Lecture notes: variants of a minibinder against cobalt-precorrin-5A hydrolase

The target is cobalt-precorrin-5A hydrolase from Tissierella carlieri, an enzyme of the anaerobic route to vitamin B12; the chain used here may be one domain of it. Every structure and every binding effect described below is a computational prediction, not a laboratory measurement.

Target sequence: MEDAETIMTMMVNGKRIGFYSEMEAVIDYKNIVIFKSLEDVRDIQGIIAVTSRDIVSIDIPRAVLRPKNINIGIGCRRYAEGYKVIEAIKAELKENNLSEKSIKAIGTIEAKKDEAGIIKAAHYFNCPLKIFTAEEIREVEDRFEKSDFVKAAVGVYSVSEPCAYLLGGNMRTYKIKHDGITISIAVEVYDG

The binder is a 63-residue helical minibinder.

Starting binder sequence: MTKKEKKLLKIAEKKSDEKKAILLLGYIFGGSSKTFKKIIKYFAEEFKKDDELYNEFIEFIDE

The predicted pose of the binder on its target:
């Protein structure tokens, strides 16, 4: 049901096209009806949606554009398996109705820069892996819950939350544990 | 169908669904290359290797 060609054809033929966007925009086209919520969509023949949501429950022709705006902070024990890191990310995105197609970057601390599991996850999601120094993390770690265990292991009190915060956006989830893997999600808000 | 709408469809012809969607979005955002340049940074991975399309569309929306 995602077919931009169908939407283009409908639009130029005068059909009523809904527009929903998490990105602010000024629309200059006569057949476009703007909605502030996907849940309020009505009386349209097709829709354009700009969203990082995973589930778009609309039973009409649609064009869904998923911008890269999801930043993921990861901490883990040594030798975390790549498939477990990937599964943890997918589970947290699904729980929050976020699409993995919108992942912008994964971040972790320098002490974990060579963890094969994290590297495999960044490759799997086709996104950059950003590495933060302990100093960078210490500048923001007071914002988050502190762990003496993490401090002993890597020299800072928290990893996943500061990394998501430093990547940018509004924190959507705080430290969620998946069997030795911790994940935090921040989502950037668009300014058009 | 207007002349500009026919041109949009021709530019989008045989492009991937994601590229078509990005062109569609750029077209309805008030028709300026300035606006398109702002939105493309969020979708640049799909366009970064297609400089010909990018330049063609920029010229098109500034007409």
């Amino acid at each position: 049901m995602e077919d931009a060609e169908t939407i283009m054809t409908m639009m130029v033929n005068g059909k009523r096209i809904g527009f929903y966007s998490e990105m602010e925009a000024v629309i200059d086209y006569k057949n476009i009806v703007i909605f502030k919520s996907l849940e309020d969509v009505r009386d349209i023949q097709g829709i354009i949606a700009v969203t990082s949501r995973d589930i778009v429950s609309i039973d009409i022709p649609r064009a869904v554009l998923r911008p890269k705006n999801i930043n993921i902070g990861i901490g883990c024990r040594r030798y975390a398996e790549g498939y477990k890191v990937i599964e943890a990310i997918k589970a947290e995105l699904k729980e929050n109705n976020l699409s993995e197609k919108s992942i912008k970057a994964i971040g972790t601390i320098e002490a974990k820069k060579d963890e094969a599991g994290i590297i495999k996850a960044a490759h799997y999601f086709n996104c950059p892996l950003k590495i933060f120094t302990a100093e960078e993390i210490r500048e923001v770690e007071d914002r988050f819950e502190k762990s003496d265990f993490v401090k002993a292991a890597v020299g800072v009190y928290s990893v996943s939350e500061p990394c998501a915060y430093l990547l940018g956006g509004n924190m959507r989830t705080y430290k969620i544990k998946h069997d030795g893997i911790t994940i935090s999600i921040a989502v950037e808000v668009y300014d058009g | 169908m207007t002349k500009k709408e026919k041109k949009l469809l021709k530019i989008a012809e045989k492009k991937s669904d994601e590229k078509k969607a990005i062109l569609l979005l750029g077209y309805i955002f008030g028709g300026s290359s300035k606006t398109f340049k702002k939105i493309i940074k969020y979708f640049a991975e799909e366009f970064k290797k297609d400089d010909e399309l990018y330049n063609e569309f920029i010229e098109f929306i500034d007409e």

In the starting model, binder helix 2 lies across a largely nonpolar surface. Its L24 and L25 reach the target's I7, M8, M11, F19, I48, V50 and L65, while I28 covers M11, F19, I27 and Y29. Binder helix 1 adds L8, L9 and A12 against the target's M8. At the rim, binder K20 forms a salt bridge with target E5, binder E5 hydrogen-bonds to target Y29, and binder D17 hydrogen-bonds to the backbone of target A4. The loop after helix 2 places F29 on F19, M23, A25 and I27 of the target. Further along, Y42 and F43 cover M23, P67 and their neighbours.

Each variant is compared with the parent sequence, the best design so far. Try to predict each result before reading it.

1. The first variant carries M1→I/Y27→V. In the parent sequence, M1 rests on the target's V12 from the binder's first loop, and Y27, in helix 2, lies against M11 and Y29. The variant ranks far worse, so the parent sequence is kept. Both new residues still reach the same target residues, but binder E5 loses its packing on Y29, and D17 loses its hydrogen bond to the A4 backbone. Valine has no aromatic ring and less surface to offer M11 and Y29, which may contribute, though M1→I cannot be separated from it.

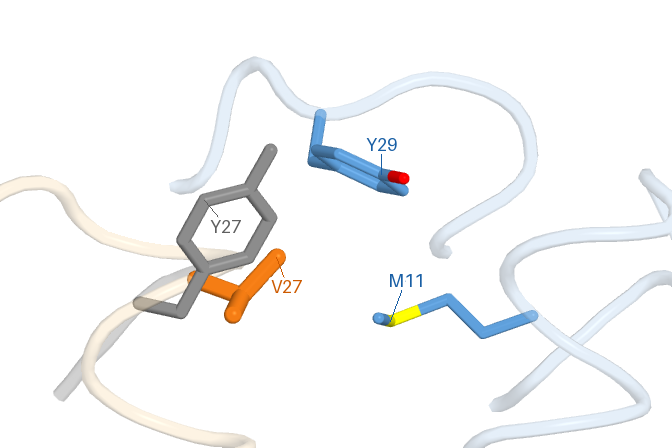
Close-up of Y27→V, with the old side chain in gray, the new one in orange and the target's M11 and Y29 in blue. Only one of the repeated predictions is pictured each time, with dashes for its possible hydrogen bonds; only those that persist from model to model count as bonds in the text.

2. Next comes K20→H/G30→R. K20, in helix 2, packs on the target's E5 and forms a salt bridge with it; G30, in the loop after that helix, only grazes V26 and D28. This pair is predicted to impair binding severely, and neither substitution is carried forward. The model is too uncertain for the new contacts to be read. Histidine is a less dependable positive charge than lysine, so a weaker pairing with E5 is one plausible cause; the large, charged arginine in place of glycine is another.

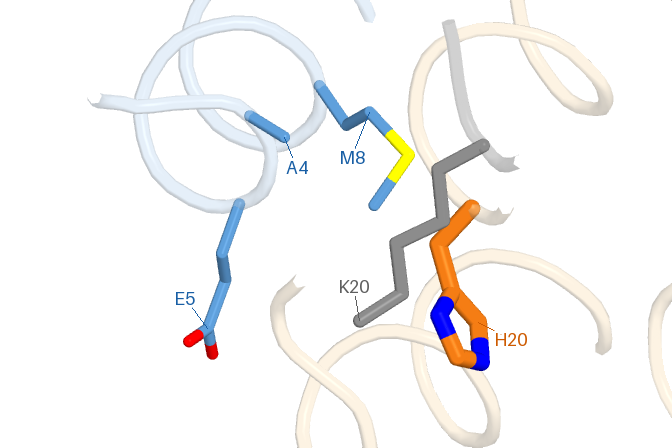
Close-up of K20→H beside the target's A4, E5 and M8.

3. This variant combines K20→A/G30→R/Y42→K. K20 and G30 have the roles just described. Y42, in helix 3, packs on the target's M23, P67 and Y190, and its backbone hydrogen-bonds with that of K68. The result ranks far worse, and the parent sequence stands. Again, no reliable set of contacts emerges. Alanine cannot form the salt bridge with E5, and lysine at 42 gives up an aromatic ring while placing positive charge near the target's K68. Any of the three changes could be responsible.

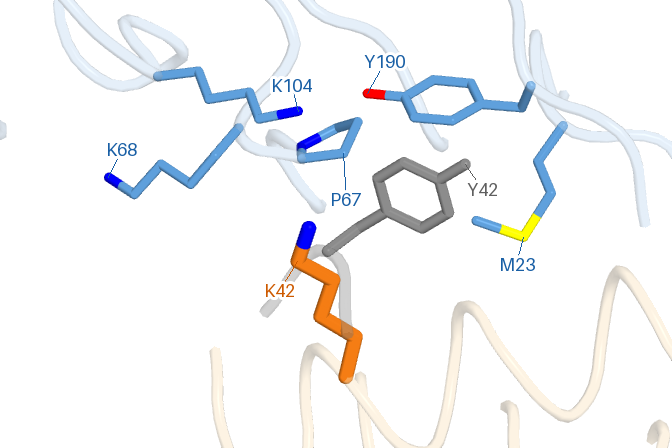
Close-up of Y42→K, the variant laid onto the earlier design's pose, with the target's M23, P67, K68, K104 and Y190.

4. The substitutions here are M1→Q/L24→M/I28→W. M1 touches V12; L24 sits among I7, M8, M11 and I48; I28 covers M11, F19, I27 and Y29 and shares a backbone hydrogen bond with D28. The variant ranks worse and is set aside. The binder shifts on the target: Q1 loses steady contact, M24 now meets A4, E5 and M8, and W28 meets M8, M11, V12 and Y29. Binder E5 also loses its contacts with V12 and Y29. The bulk of tryptophan may help to displace the helix, but the three effects are not separable.

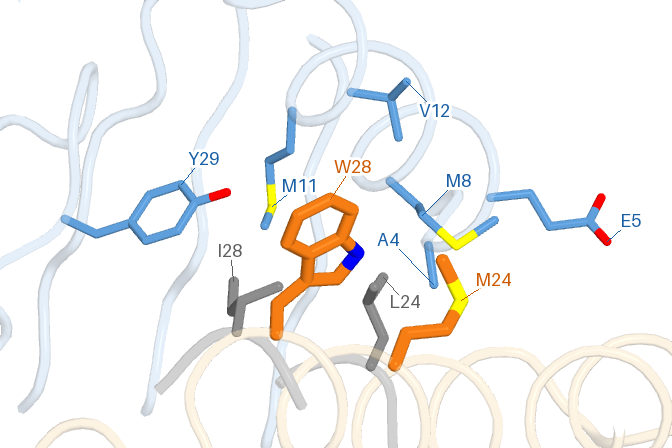
Close-up of I28→W and L24→M, the old binder laid onto the new pose, with the target's A4, E5, M8, M11, V12 and Y29.

5. Now consider L25→V/I39→L/E46→W. In the parent sequence, L25 packs on F19, V50 and L65 from helix 2, I39 packs on M23 from helix 3, and E46, in helix 4, makes only marginal contact with K68. Binding is predicted to be impaired, and the parent sequence does not change. V25 keeps V50 and L65 but loses F19, L39 still covers M23, and W46 finds no lasting partner. Valine's shorter side chain probably accounts for the lost F19 contact, though not necessarily for the whole result.

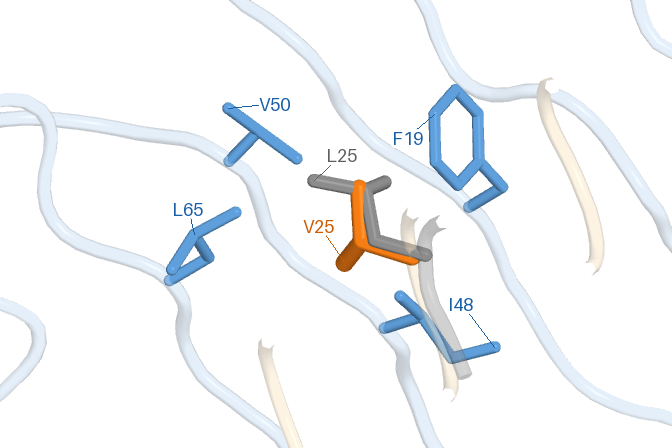
Close-up of L25→V with the target's F19, I48, V50 and L65.

6. The pair G31→L/I39→L follows. G31 is a loop residue with no steady target contact; I39 packs on M23. The variant ranks far worse, leaving the parent sequence in place. The pose is not settled enough to show what either leucine touches. A bulky side chain at 31 may disturb the loop, since glycine has none, but the contacts cannot confirm this.

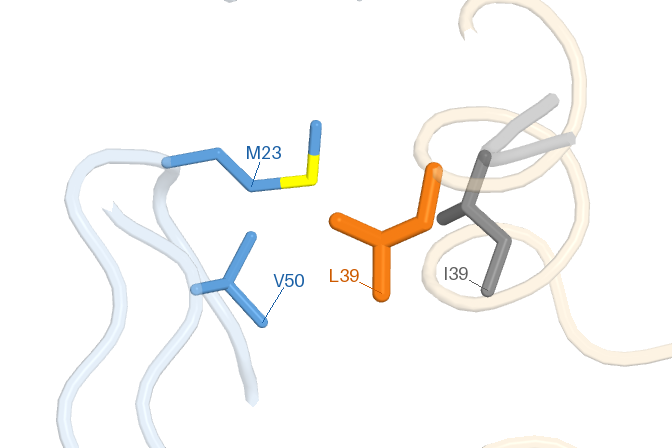
Close-up of I39→L with the target's M23 and V50.

7. This variant carries G30→S/K38→E. G30 lies lightly against V26 and D28, and K38, in helix 3, just reaches G192. It is predicted to impair binding, so both substitutions are dropped. The contacts are mixed: S30 packs on V26 and forms a backbone hydrogen bond with it, E38 reaches M23 and Y190, and binder K34 gains a salt bridge with target E24. Against that, Y42 loses its backbone hydrogen bond with K68, and binder E5 loses its packing on Y29. These losses may outweigh the gains, but the contacts do not settle the matter.

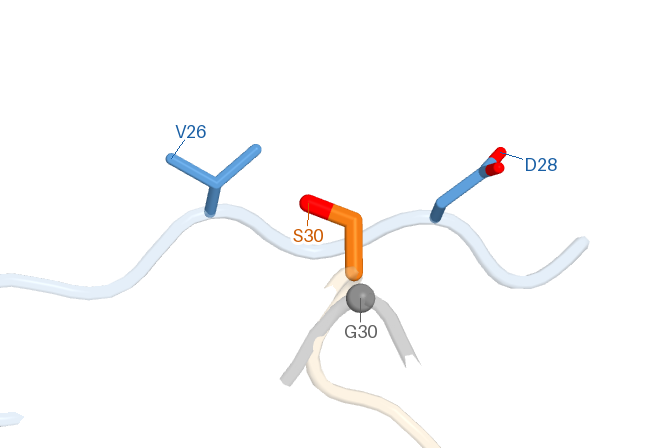
Close-up of G30→S with the target's V26 and D28.

8. Here the substitutions are D17→A/L23→Q/F29→T. D17 hydrogen-bonds to the A4 backbone, despite sitting close to the like-charged D3. L23 has no steady target contact, while F29 packs on F19, M23, A25 and I27. The variant ranks far worse and the parent sequence remains. Its new contacts are unresolved. Threonine is smaller and more polar than phenylalanine, so it probably suits that nonpolar patch less well; alanine at 17 also removes the side chain's hydrogen bond.

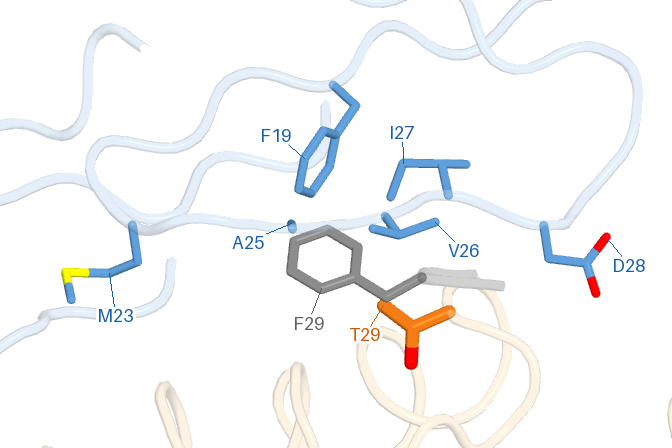
Close-up of F29→T with the target's F19, M23, A25, V26, I27 and D28.

9. A21→G/F43→I changes two residues that meet the target's L65. A21 does so from helix 2; F43, in a loop, also covers R66 and P67. Together they are predicted to impair binding severely, and the parent sequence is retained. G21 now only brushes A4 and L65, and I43 keeps L65 but loses R66 and P67. Both changes reduce nonpolar surface, a likely part of the cost.

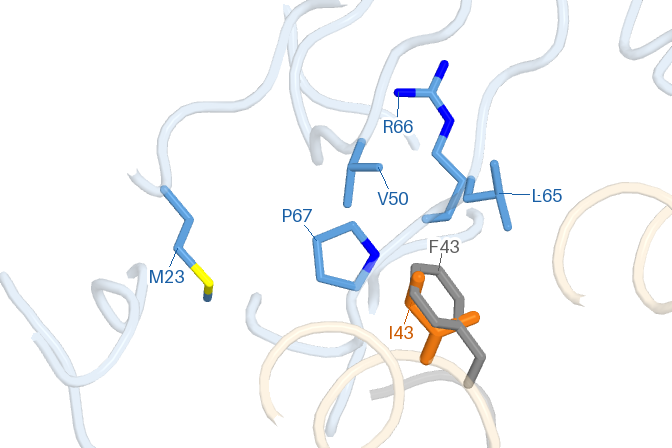
Close-up of F43→I with the target's M23, V50, L65, R66 and P67.

10. The next pair is L8→E/G30→N. L8 packs on the target's M8 from helix 1, and G30 sits lightly near V26 and D28. This variant ranks far worse and goes no further. No dependable contacts can be assigned to it. Glutamate would put a negative charge where leucine meets nonpolar M8, a poor exchange, though asparagine at 30 may also contribute.

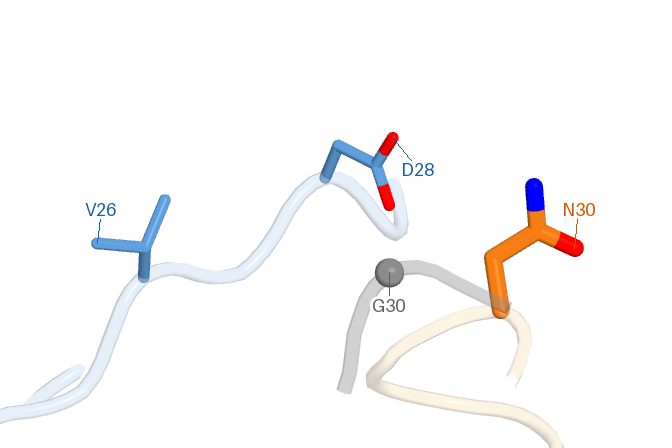
Close-up of G30→N with the target's V26 and D28.

11. A21→W/L24→K alters two helix 2 positions. A21 packs on L65; L24 fits among I7, M8, M11 and I48. The pair is predicted to impair binding severely, so the parent sequence is unchanged. The modelled placement is too unsure to read. Lysine brings charge to a nonpolar pocket, and tryptophan is far larger than the alanine it replaces; either could be costly.

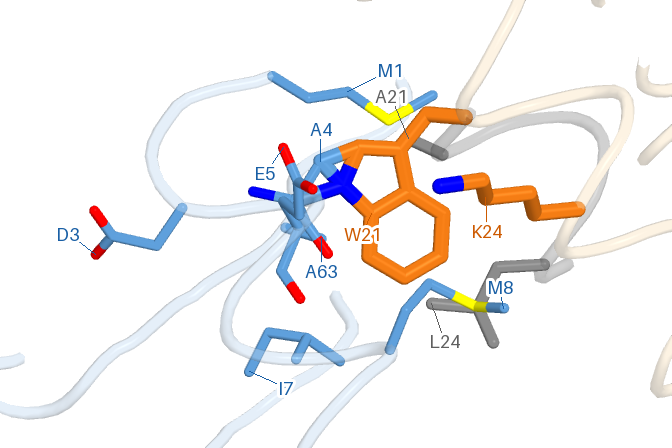
Close-up of A21→W and L24→K with the target's M1, D3, A4, E5, I7, M8 and A63.

12. This variant carries Y27→F/F29→M. Y27 packs on M11 and Y29, and F29 on F19, M23, A25 and I27. It is predicted to improve binding and becomes the new parent sequence, with both substitutions carried forward. F27 keeps M11 and Y29, while M29 retains only A25 of its former partners. Phenylalanine preserves the aromatic ring without the hydroxyl, which may suit this nonpolar contact. The narrower contact at 29 does not explain a gain, and the two effects remain joined.

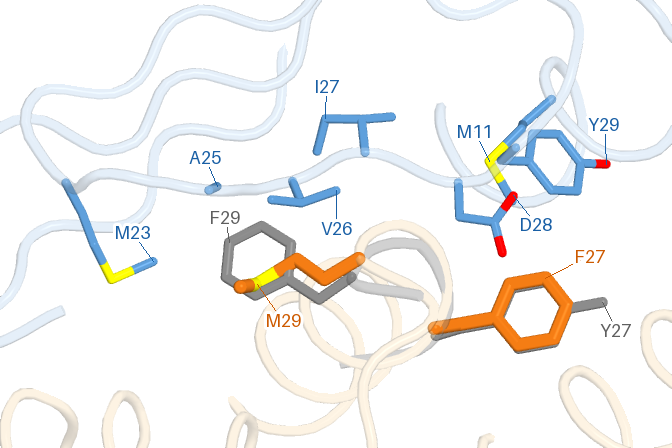
Close-up of Y27→F and F29→M with the target's M11, M23, A25, V26, I27, D28 and Y29.

13. On the new parent sequence, the changes are D17→K/M29→E/F43→L. D17 hydrogen-bonds to the A4 backbone near D3, M29 packs on A25, and F43 covers L65, R66 and P67. The variant ranks far worse, and the parent sequence holds. Its contacts cannot be read with any assurance. Glutamate places charge where methionine had met nonpolar A25, a plausible penalty, but the other two substitutions may matter as much.

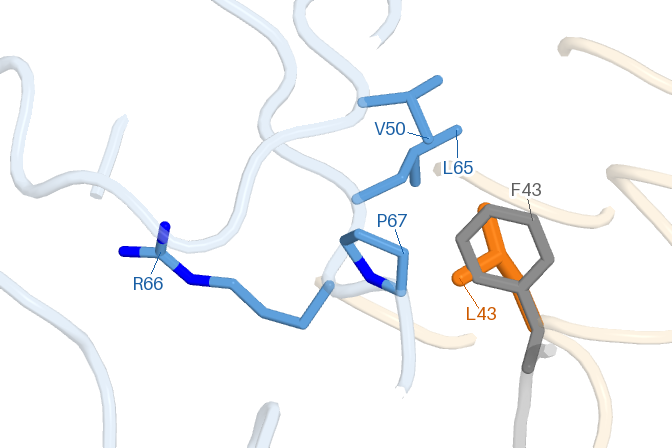
Close-up of F43→L with the target's V50, L65, R66 and P67.

14. I39→L/E46→D/K48→E comes next. I39 packs on M23; E46 and K48, both in helix 4, have no steady target contact. Binding is predicted to improve, and all three substitutions enter the parent sequence. L39 still packs on M23, and D46 and E48 remain without steady contacts. The contacts therefore do not explain the gain, nor do they show which substitution matters.

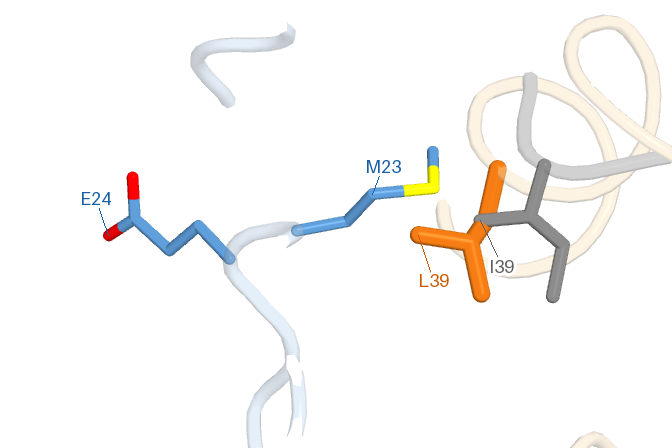
Close-up of I39→L with the target's M23 and E24.

15. The substitutions are M1→A/K20→M/G30→L. M1 packs on V12, K20 pairs with the oppositely charged E5, and G30 shares a backbone hydrogen bond with V26. The variant ranks worse, so none is adopted. A1 scarcely reaches V12, M20 still packs on E5 but has no charge for a salt bridge, and L30 has no steady contact. The lost charge pairing is a likely contributor, alongside the lost backbone bond.

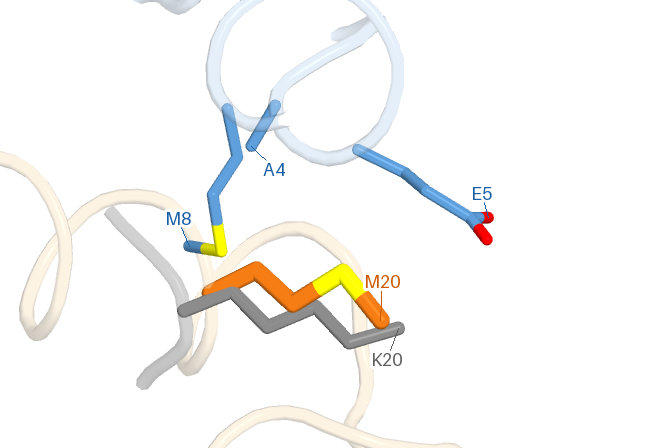
Close-up of K20→M with the target's A4, E5 and M8.

16. A21→I/L24→H returns to helix 2, where A21 packs on L65 and L24 on I7, M8, M11 and I48. The outcome is a severe predicted impairment, and the parent sequence stays. The binder shifts: I21 gains M8, I48 and A63 while keeping L65, but H24 retains only M8 and M11, and binder E5 loses V12 and Y29. More contact at 21 does not rescue the variant. Histidine's polarity probably suits the pocket around 24 poorly.

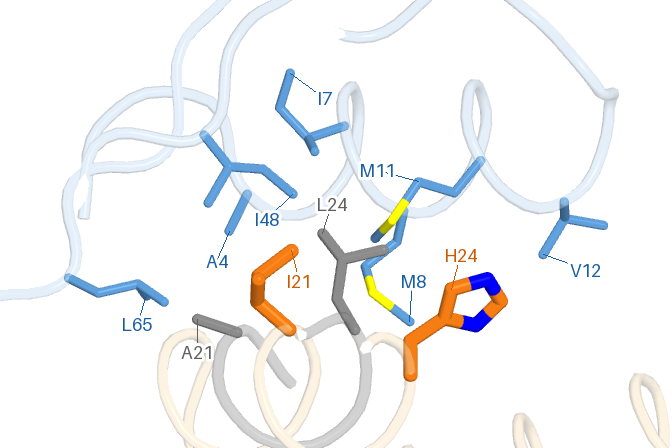
Close-up of A21→I and L24→H with the target's A4, I7, M8, M11, V12, I48 and L65.

17. The variant here is E5→N/L24→A/I28→T. Binder E5 packs on V12 and Y29 and hydrogen-bonds to Y29; L24 fills its nonpolar pocket; I28 covers M11, F19, I27 and Y29. It ranks far worse and is not adopted. N5 hydrogen-bonds to the V12 backbone but loses Y29, A24 barely meets M8, M11 and I48, and T28 keeps M11 and the backbone bond with D28. The smaller side chains at 24 and 28 leave less nonpolar contact, a probable reason for the drop.

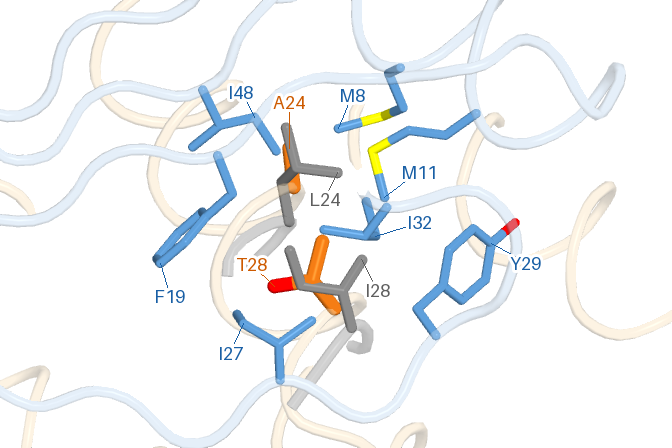
Close-up of I28→T and L24→A with the target's M8, M11, F19, I27, Y29, I32 and I48.

The best design overall is therefore the parent sequence from variant 14, with Y27→F/F29→M/I39→L/E46→D/K48→E relative to the start. It is predicted to bind far better than the starting design.

Final binder sequence: MTKKEKKLLKIAEKKSDEKKAILLLGFIMGGSSKTFKKLIKYFAEDFEKDDELYNEFIEFIDE

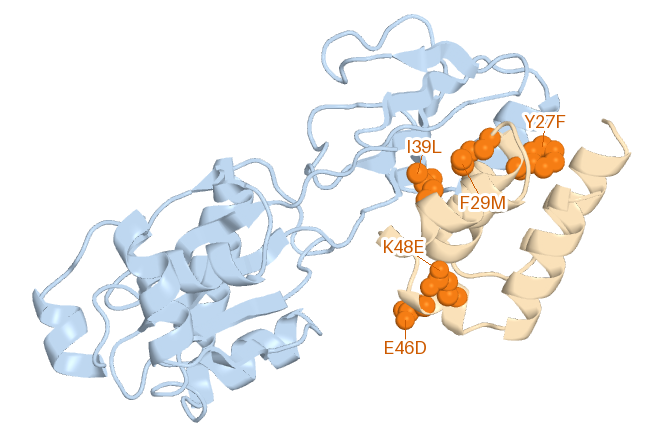
The whole final complex, target in pale blue and binder in pale orange, with the side chains that differ from the start shown as orange spheres.

What this target wants from a binder, as far as the predictions favor anything, is a nonpolar helix with a few well-placed polar contacts at its edge. L24, L25 and I28 carry the center, against I7, M8, M11, F19, I48, V50 and L65 of the target. Leucine is favored at 24 over methionine, lysine, histidine and alanine, and isoleucine at 28 over tryptophan and threonine. Position 21 favors alanine: glycine, tryptophan and isoleucine all appear in variants that rank far worse. At 27 an aromatic ring looks useful, and at 43 phenylalanine is favored over isoleucine and leucine. Position 29 accepts methionine, while threonine and glutamate there accompany poor results.

At the edge, the predictions favor lysine at 20, opposite target E5, and aspartate at 17, whose hydrogen bond to the A4 backbone accompanies the better designs even with acidic residues nearby. Glycine is the safest choice at 30, since arginine, serine, asparagine and leucine all appear in losing variants. Avoid charge in the nonpolar center and bulk where the helix or loop sits close.

These lessons keep a real doubt, because every variant combines substitutions. Leucine at 39 shows why: it occurs in two losing variants and one winning one, so its own effect remains unknown.